# Substitutions in a nanobody directed at Protein RADIALIS-like 4

The target was Protein RADIALIS-like 4: MASSSMSTSSWTAREDKQFEMALAKFDKDTPDRWQKIARAVGGKSTEEVKRHYELLLRDVNDIESGRYPQPRYRNTN

The starting binder was a nanobody, numbered sequentially rather than by an antibody scheme: QVQLVESGGGLVQAGGSLKVSCAASGRTSDTGNMAWFRQAPGKEREFVSGIRYFGLAKYADSVKGRFTISRDNTKNTVSLQMDSLKPEDTAVYYCAAKEFGLRLGVRESDYDYWGQGTQVTVSS

Predicted complex (target, then binder):
Amino acid sequence: MASSSMSTSSWTAREDKQFEMALAKFDKDTPDRWQKIARAVGGKSTEEVKRHYELLLRDVNDIESGRYPQPRYRNTN
Amino acid sequence: QVQLVESGGGLVQAGGSLKVSCAASGRTSDTGNMAWFRQAPGKEREFVSGIRYFGLAKYADSVKGRFTISRDNTKNTVSLQMDSLKPEDTAVYYCAAKEFGLRLGVRESDYDYWGQGTQVTVSS
Repeated sequence: MASSSMSTSSWTAREDKQFEMALAKFDKDTPDRWQKIARAVGGKSTEEVKRHYELLLRDVNDIESGRYPQPRYRNTN
Repeated sequence: QVQLVESGGGLVQAGGSLKVSCAASGRTSDTGNMAWFRQAPGKEREFVSGIRYFGLAKYADSVKGRFTISRDNTKNTVSLQMDSLKPEDTAVYYCAAKEFGLRLGVRESDYDYWGQGTQVTVSS
């Protein structure tokens, strides 16, 4: 591959699919959750998948707005 | 490539409940985000609710607390439970889908695949 002119953190549709499938599968807030998700996506670091999740939540704006209803996502007990 | 078929529409009295469903078939890898829009006669098609593959949902202000969107990824279906229905909810309800991405999409132009619509009529 020639040198890439893209240094962005953009995600492909395939990567986003793998990411959301992994979010659904690894839904407990364990210490290794994000490592498991990064491994499932491939080609993204733990930090990149955490950041991607934060951007995804902000797009839906449900955490900051408190708007009802939100999907139930179990993080703890 | 992706076909969306709505069902469950009908006539219901104000204050009643109705559930509409949408089945996706074909290249379902393109159904990352799914949504319901509605269009009343003489009005523009408007966003009602959307849901991400992993289940996070968004609602238009006019339906919050009354409508609940859900999806079943094993059956490739999305459903909208509509409670406390009002005559103002009378519309054709359209199922829509788009590929995976950061943005859920709340505009008609954000969605690539559309069903034929199902009529919901709420009488007083």

All structures and binding effects described here were predicted by computation, not measured in the laboratory.

## L56F + G101E

In the starting template, binder L56 in CDR2 lay against target L57, V60 and P71, while G101 in CDR3 grazed target D16 and E20. Should L56F + G101E be adopted, the prediction ran, the target would be held more weakly, so the template was kept.

F56 reached target Y53 and L56 but left P71, and E101 only brushed target D16. Binder R52, Y53 and F54 each lost an interaction with target E20, suggesting that the bulkier ring, or the new carboxylate near an acidic patch, unsettled CDR2.

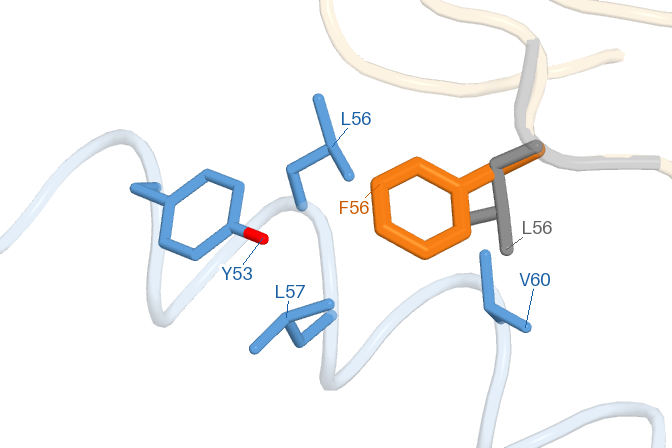
L56F, with the old side chain in gray, the new in orange, and target Y53, L56, L57 and V60 in blue. These views use one predicted model apiece and draw its polar contacts as dashes; the text goes by what most predictions agree on, which may be fewer bonds.

## G55S + A57I + E99D

In CDR2, G55 had no persistent contact and A57 skimmed target V60; E99 in CDR3 skimmed target A13. G55S + A57I + E99D left the nanobody a much weaker binder in the prediction and was discarded.

The candidate could not be placed reliably on the target, so no contacts explained the result. The CDR2 turn may have needed its small residues.

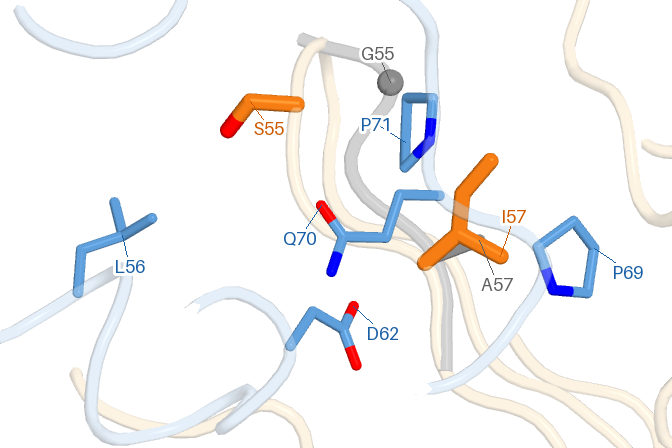
G55S + A57I overlaid on the template's pose, with target L56, D62, P69, Q70 and P71.

## K58Y + G101H

Binder K58 in CDR2 rested on target V60, and G101 lay at the margin of target D16 and E20. K58Y + G101H probably improved binding, according to the model, and this candidate became the template.

In a shifted pose, Y58 covered target V60, I63 and E64, whereas H101 merely grazed target D16. The binder gained a backbone hydrogen bond from Y59 to target E64 and a salt bridge from D30 to target K17, but lost the hydrogen bond from L104 to target D59. An aromatic ring plausibly suited this largely nonpolar helix face better than lysine, although neither substitution was tested alone.

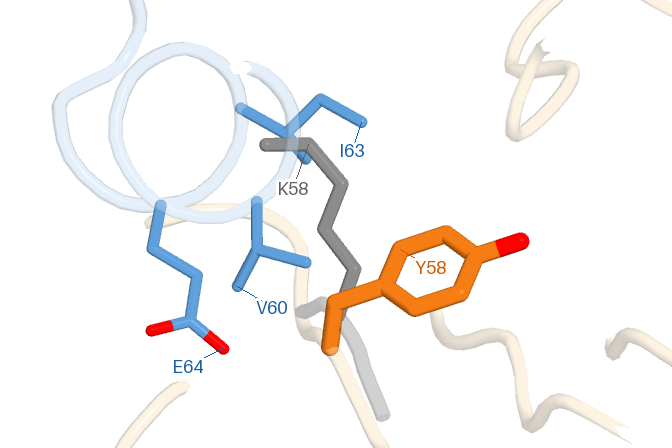
K58Y beside target V60, I63 and E64.

## F54L + D112T

Binder F54 in CDR2 sat among target E20, L23, A24, Y53 and L56; D112 in CDR3 had no lasting contact. The F54L + D112T variant was predicted to bind far less strongly and was set aside.

The pose moved, leaving L54 with only target E20 and M21, while T112 stayed off the interface. Leucine apparently could not span the two helical segments that phenylalanine had bridged.

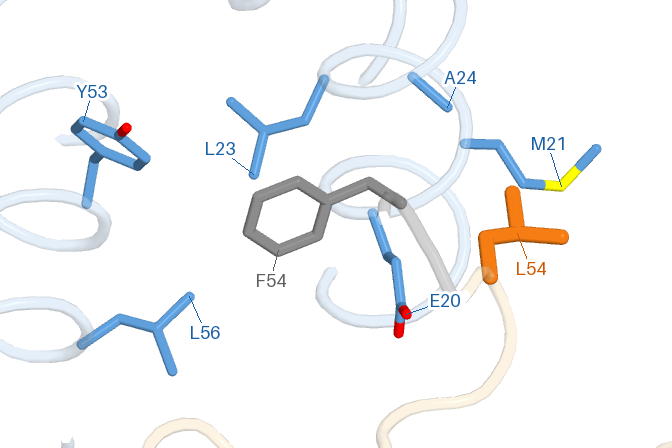
F54L with target E20, M21, L23, A24, Y53 and L56.

## F54K + Y59H + L104D

This candidate altered the bridging F54, the CDR2 residue Y59, which made a backbone hydrogen bond to target E64, and the CDR3 residue L104, which covered target L56, D59, V60 and I63. Against the target, the F54K + Y59H + L104D form performed far worse than the template in the model.

H59 preserved the hydrogen bond, but K54 reached only target M21 and A24. D104 kept target I63 and made a backbone hydrogen bond to D59, at the price of bringing like charges together. Placing charges at two hydrophobic sites was the likely cost.

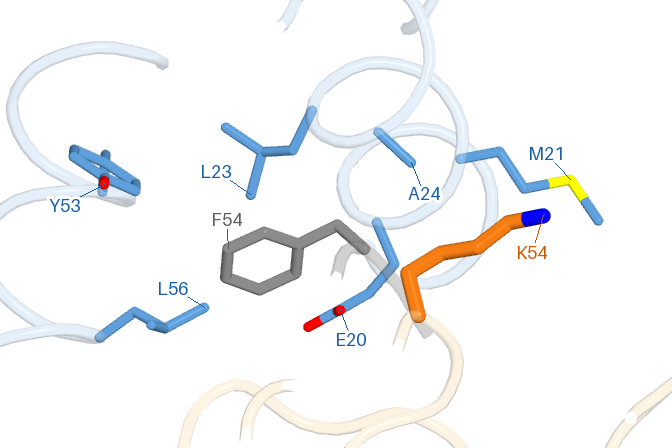
F54K with target E20, M21, L23, A24, Y53 and L56.

## Y53I + L56Y

Binder Y53 in CDR2 touched target E20, M21 and A24, with a backbone hydrogen bond to E20, and binder L56 met target L56, L57 and V60. Were Y53I + L56Y adopted, the target was expected to be held more weakly, and the template stood.

I53 retained only target E20, and Y56 only target L56. A branched side chain may have covered less surface than the ring at 53, while tyrosine seemed to fit the aliphatic patch less well than leucine.

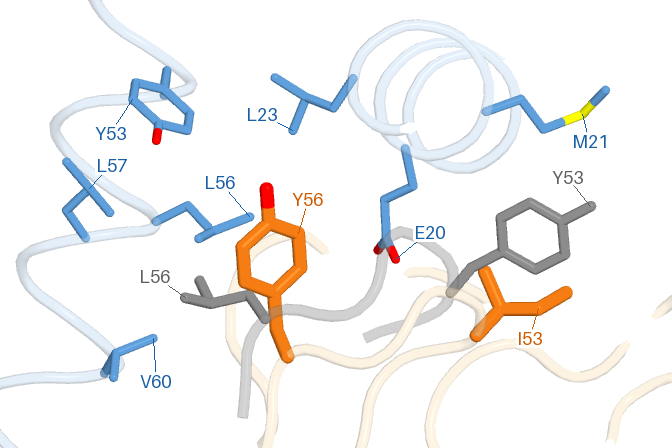
Y53I + L56Y with target E20, M21, L23, Y53, L56, L57 and V60.

## R52I + S109L

Binder R52 in CDR2 formed a salt bridge with target E20, while S109 in CDR3 had no stable partner. R52I + S109L left the nanobody a weaker predicted binder and was not retained.

I52 touched target E20 and L56, and L109 remained unengaged. Binder F54 also lost target Y53 and L56. The added nonpolar contact presumably did not repay the loss of that packing and of the charge pair.

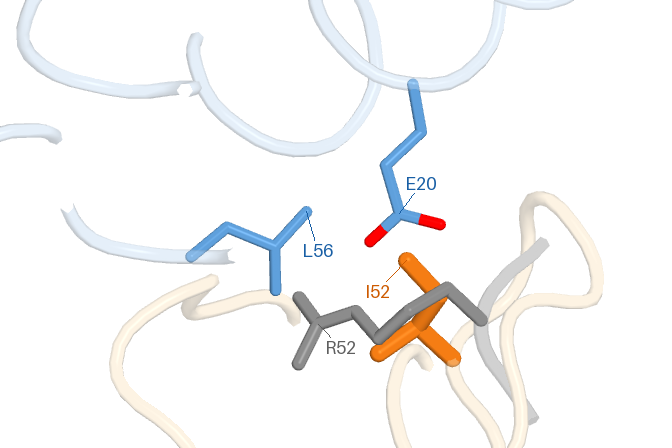
R52I beside target E20 and L56.

## Y53L + F54T

Together, the binder's adjacent rings Y53 and F54 covered target E20, M21, L23, A24, Y53 and L56. The Y53L + F54T variant was computed to bind much less strongly and was dropped.

Both new residues made backbone hydrogen bonds to target E20, but L53 lost target M21 and A24, and T54 lost target Y53 and L56. New framework contacts with target R72 and Y73 did not compensate. Backbone bonding thus seemed insufficient without the breadth of the rings.

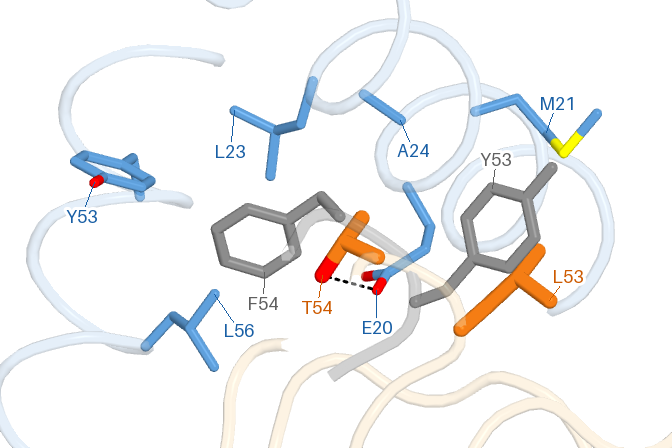
Y53L + F54T with target E20, M21, L23, A24, Y53 and L56.

## T31I + Y53F + E99D

Neither T31 in CDR1 nor E99 in CDR3 consistently touched the target, whereas binder Y53 lay over target E20, M21 and A24. By the calculation, T31I + Y53F + E99D probably improved binding, and all three substitutions entered the template.

F53 kept target E20 and M21, and I31 and D99 made no regular contact. Binder F54 gained a backbone hydrogen bond to target E20, H101 reached target A13 and L102 reached target F19, although the salt bridge to target K17 disappeared. The benefit may have come indirectly from better-seated loops, and could not be assigned to one substitution.

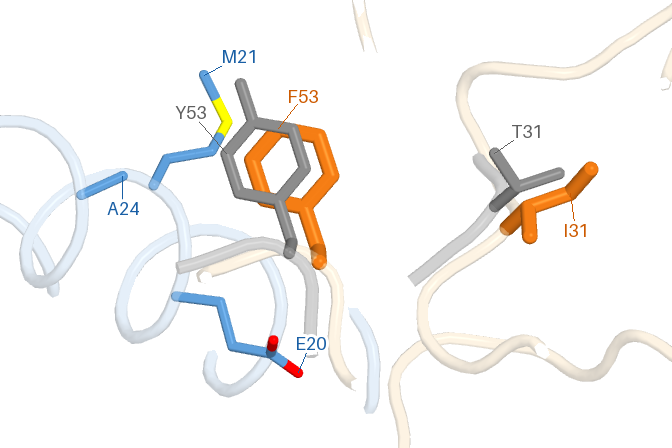
T31I + Y53F with target E20, M21 and A24.

## L56Y + Y59L

Binder L56 still met target L56, L57 and V60, and Y59 still bonded to target E64. The L56Y + Y59L form was predicted to perform far worse against the target than the template.

The pose shifted, Y56 lost target L56, and L59 had no persistent contact. Binder K64 also ceased to lie against target E64. A ring at 56 again appeared unsuitable, though the loosening around target E64 could have mattered as much.

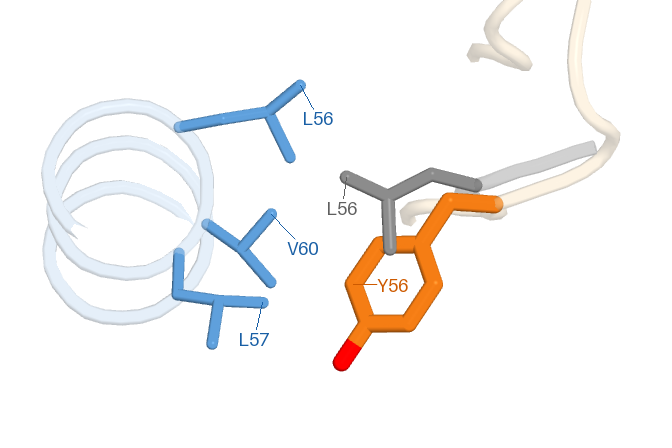
L56Y beside target L56, L57 and V60.

## G32R + R103L

G32 in CDR1 and R103 in CDR3 made only glancing contact with target E20 and M6, respectively. Should G32R + R103L be adopted, the model indicated, the target would be held far more weakly, so neither was kept.

L103 found target Y73, but R32 came close to the positive charge of target K17. Backbone hydrogen bonds vanished between binder S29 and target K17, and from binder F53 and F54 to target E20. Repulsion and crowding by arginine offered a plausible explanation.

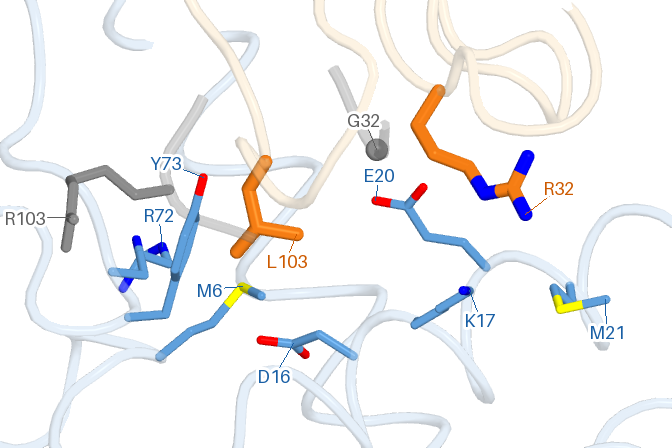
G32R + R103L with target M6, D16, K17, E20, M21, R72 and Y73.

## F53E + Y59P + E108D

Binder F53 engaged target E20 and M21, Y59 bonded to target E64, and E108 in CDR3 had no regular partner. F53E + Y59P + E108D left the nanobody a far weaker binder by prediction, and the template was unchanged.

No dependable arrangement of the complex emerged. On chemical grounds alone, E53 might have repelled target E20, and proline, which lacks an amide hydrogen, might have disrupted backbone bonding at 59.

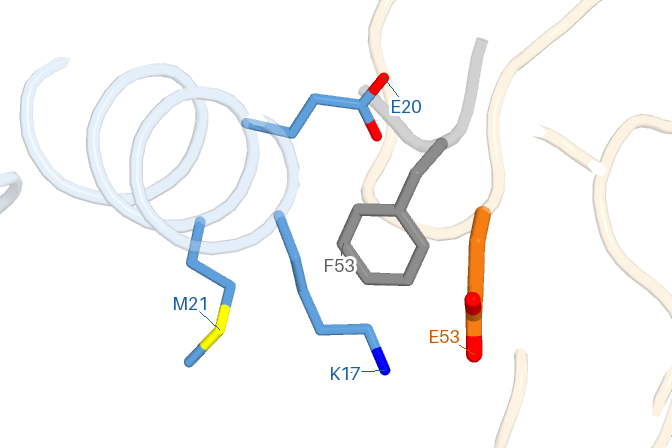
F53E with target K17, E20 and M21.

## D30L + R103T

D30 in CDR1 now only brushed target K17, as R103 did target M6. D30L + R103T probably made no difference to modelled binding and was not carried forward.

Neither L30 nor T103 held a lasting contact, suggesting that both positions were peripheral in this template and their charges dispensable.

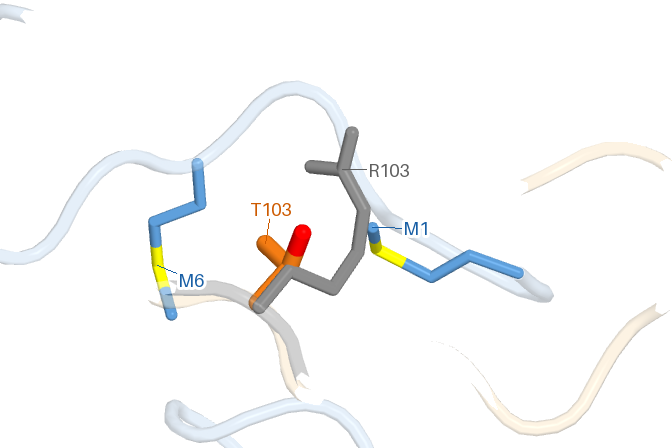
R103T with target M1 and M6.

## F53W + H101I

Binder F53 lay on target E20 and M21, and H101 on target A13. The F53W + H101I variant was predicted to bind more strongly and became the template.

W53 preserved both contacts and the backbone hydrogen bond to target E20, while I101 touched target T12 as well as A13. Binder F54 gave up target A24. Wider packing by isoleucine, the larger indole surface, or both may have supplied the gain.

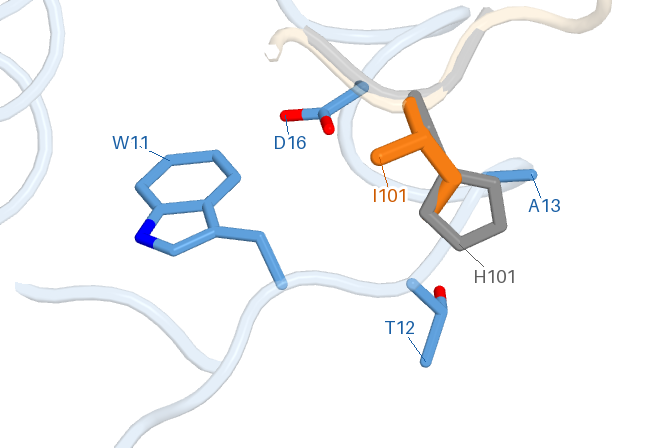
H101I beside target W11, T12, A13 and D16.

## Y58M + L102T + L104Y

Binder Y58 covered target V60 and I63. In CDR3, L102 nestled among target D16, F19, E20, H52 and L56, and L104 among target L56, D59, V60 and I63. Against the target, the Y58M + L102T + L104Y form was computed to perform far worse than the template.

M58 kept its predecessor's partners and added target E64. T102 formed hydrogen bonds with target D16 and H52 but lost F19 and E20, while Y104 exchanged target L56 and V60 for P69. The polar gains seemingly could not replace the hydrophobic fit of the leucines.

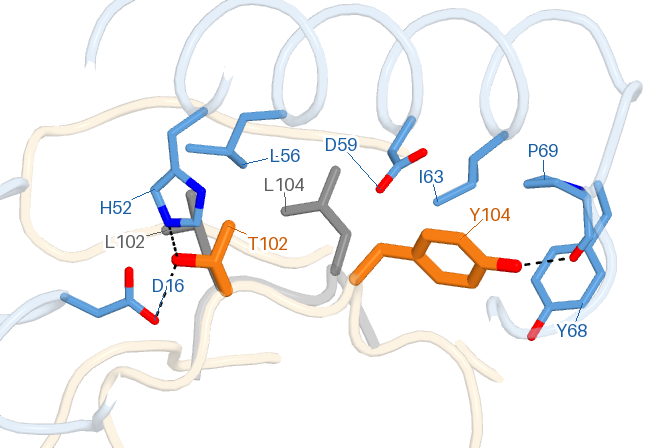
L102T + L104Y with target D16, H52, L56, D59, I63, Y68 and P69.

## W53V + S109W

Binder W53 rested on target E20 and M21, while S109 remained unengaged. Were W53V + S109W adopted, the target was expected to be held much more weakly, and the candidate was rejected.

V53 kept the same partners and W109 grazed target P71, but binder F54 lost its backbone hydrogen bond to target E20. These modest changes hardly explained so large a decline, although valine presumably buried less surface than tryptophan.

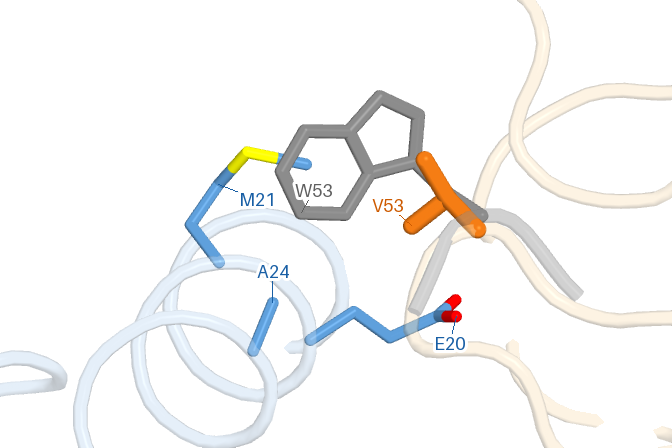
W53V with target E20, M21 and A24.

## The resulting design and the target's preferences

The best design carried T31I + Y53W + K58Y + E99D + G101I. Its interface was modelled with confidence, and its predicted binding was far better than that of the starting nanobody.

Its sequence was: QVQLVESGGGLVQAGGSLKVSCAASGRTSDIGNMAWFRQAPGKEREFVSGIRWFGLAYYADSVKGRFTISRDNTKNTVSLQMDSLKPEDTAVYYCAAKDFILRLGVRESDYDYWGQGTQVTVSS

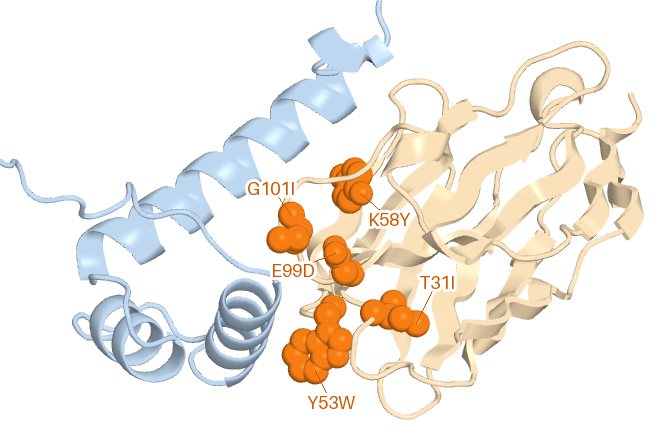
The final complex, with the target in pale blue, the binder in pale orange and side chains that differ from the start as orange spheres.

CDR2 and CDR3 carried most of the interface. Since substitutions always came in groups, preferences at single positions remained inferences. Around target E20, the predictions favored a salt bridge from binder R52, an aromatic residue at 53, and F54 reaching across to target L23, Y53 and L56, with backbone hydrogen bonds to E20 from both 53 and 54.

Along the target helix from L56 to E64, they favored leucines at binder 56 and 104, tyrosine at 58, and Y59 and framework K64 engaging target E64. Near target T12 to F19, they favored the nonpolar binder residues I101 and L102, alongside the unvaried F100.

The predictions disfavored smaller or charged replacements for the rings at binder 53 and 54, rings at 56, replacement of Y59, polar residues at 102 and 104, and like charges beside target K17, E20 or D59.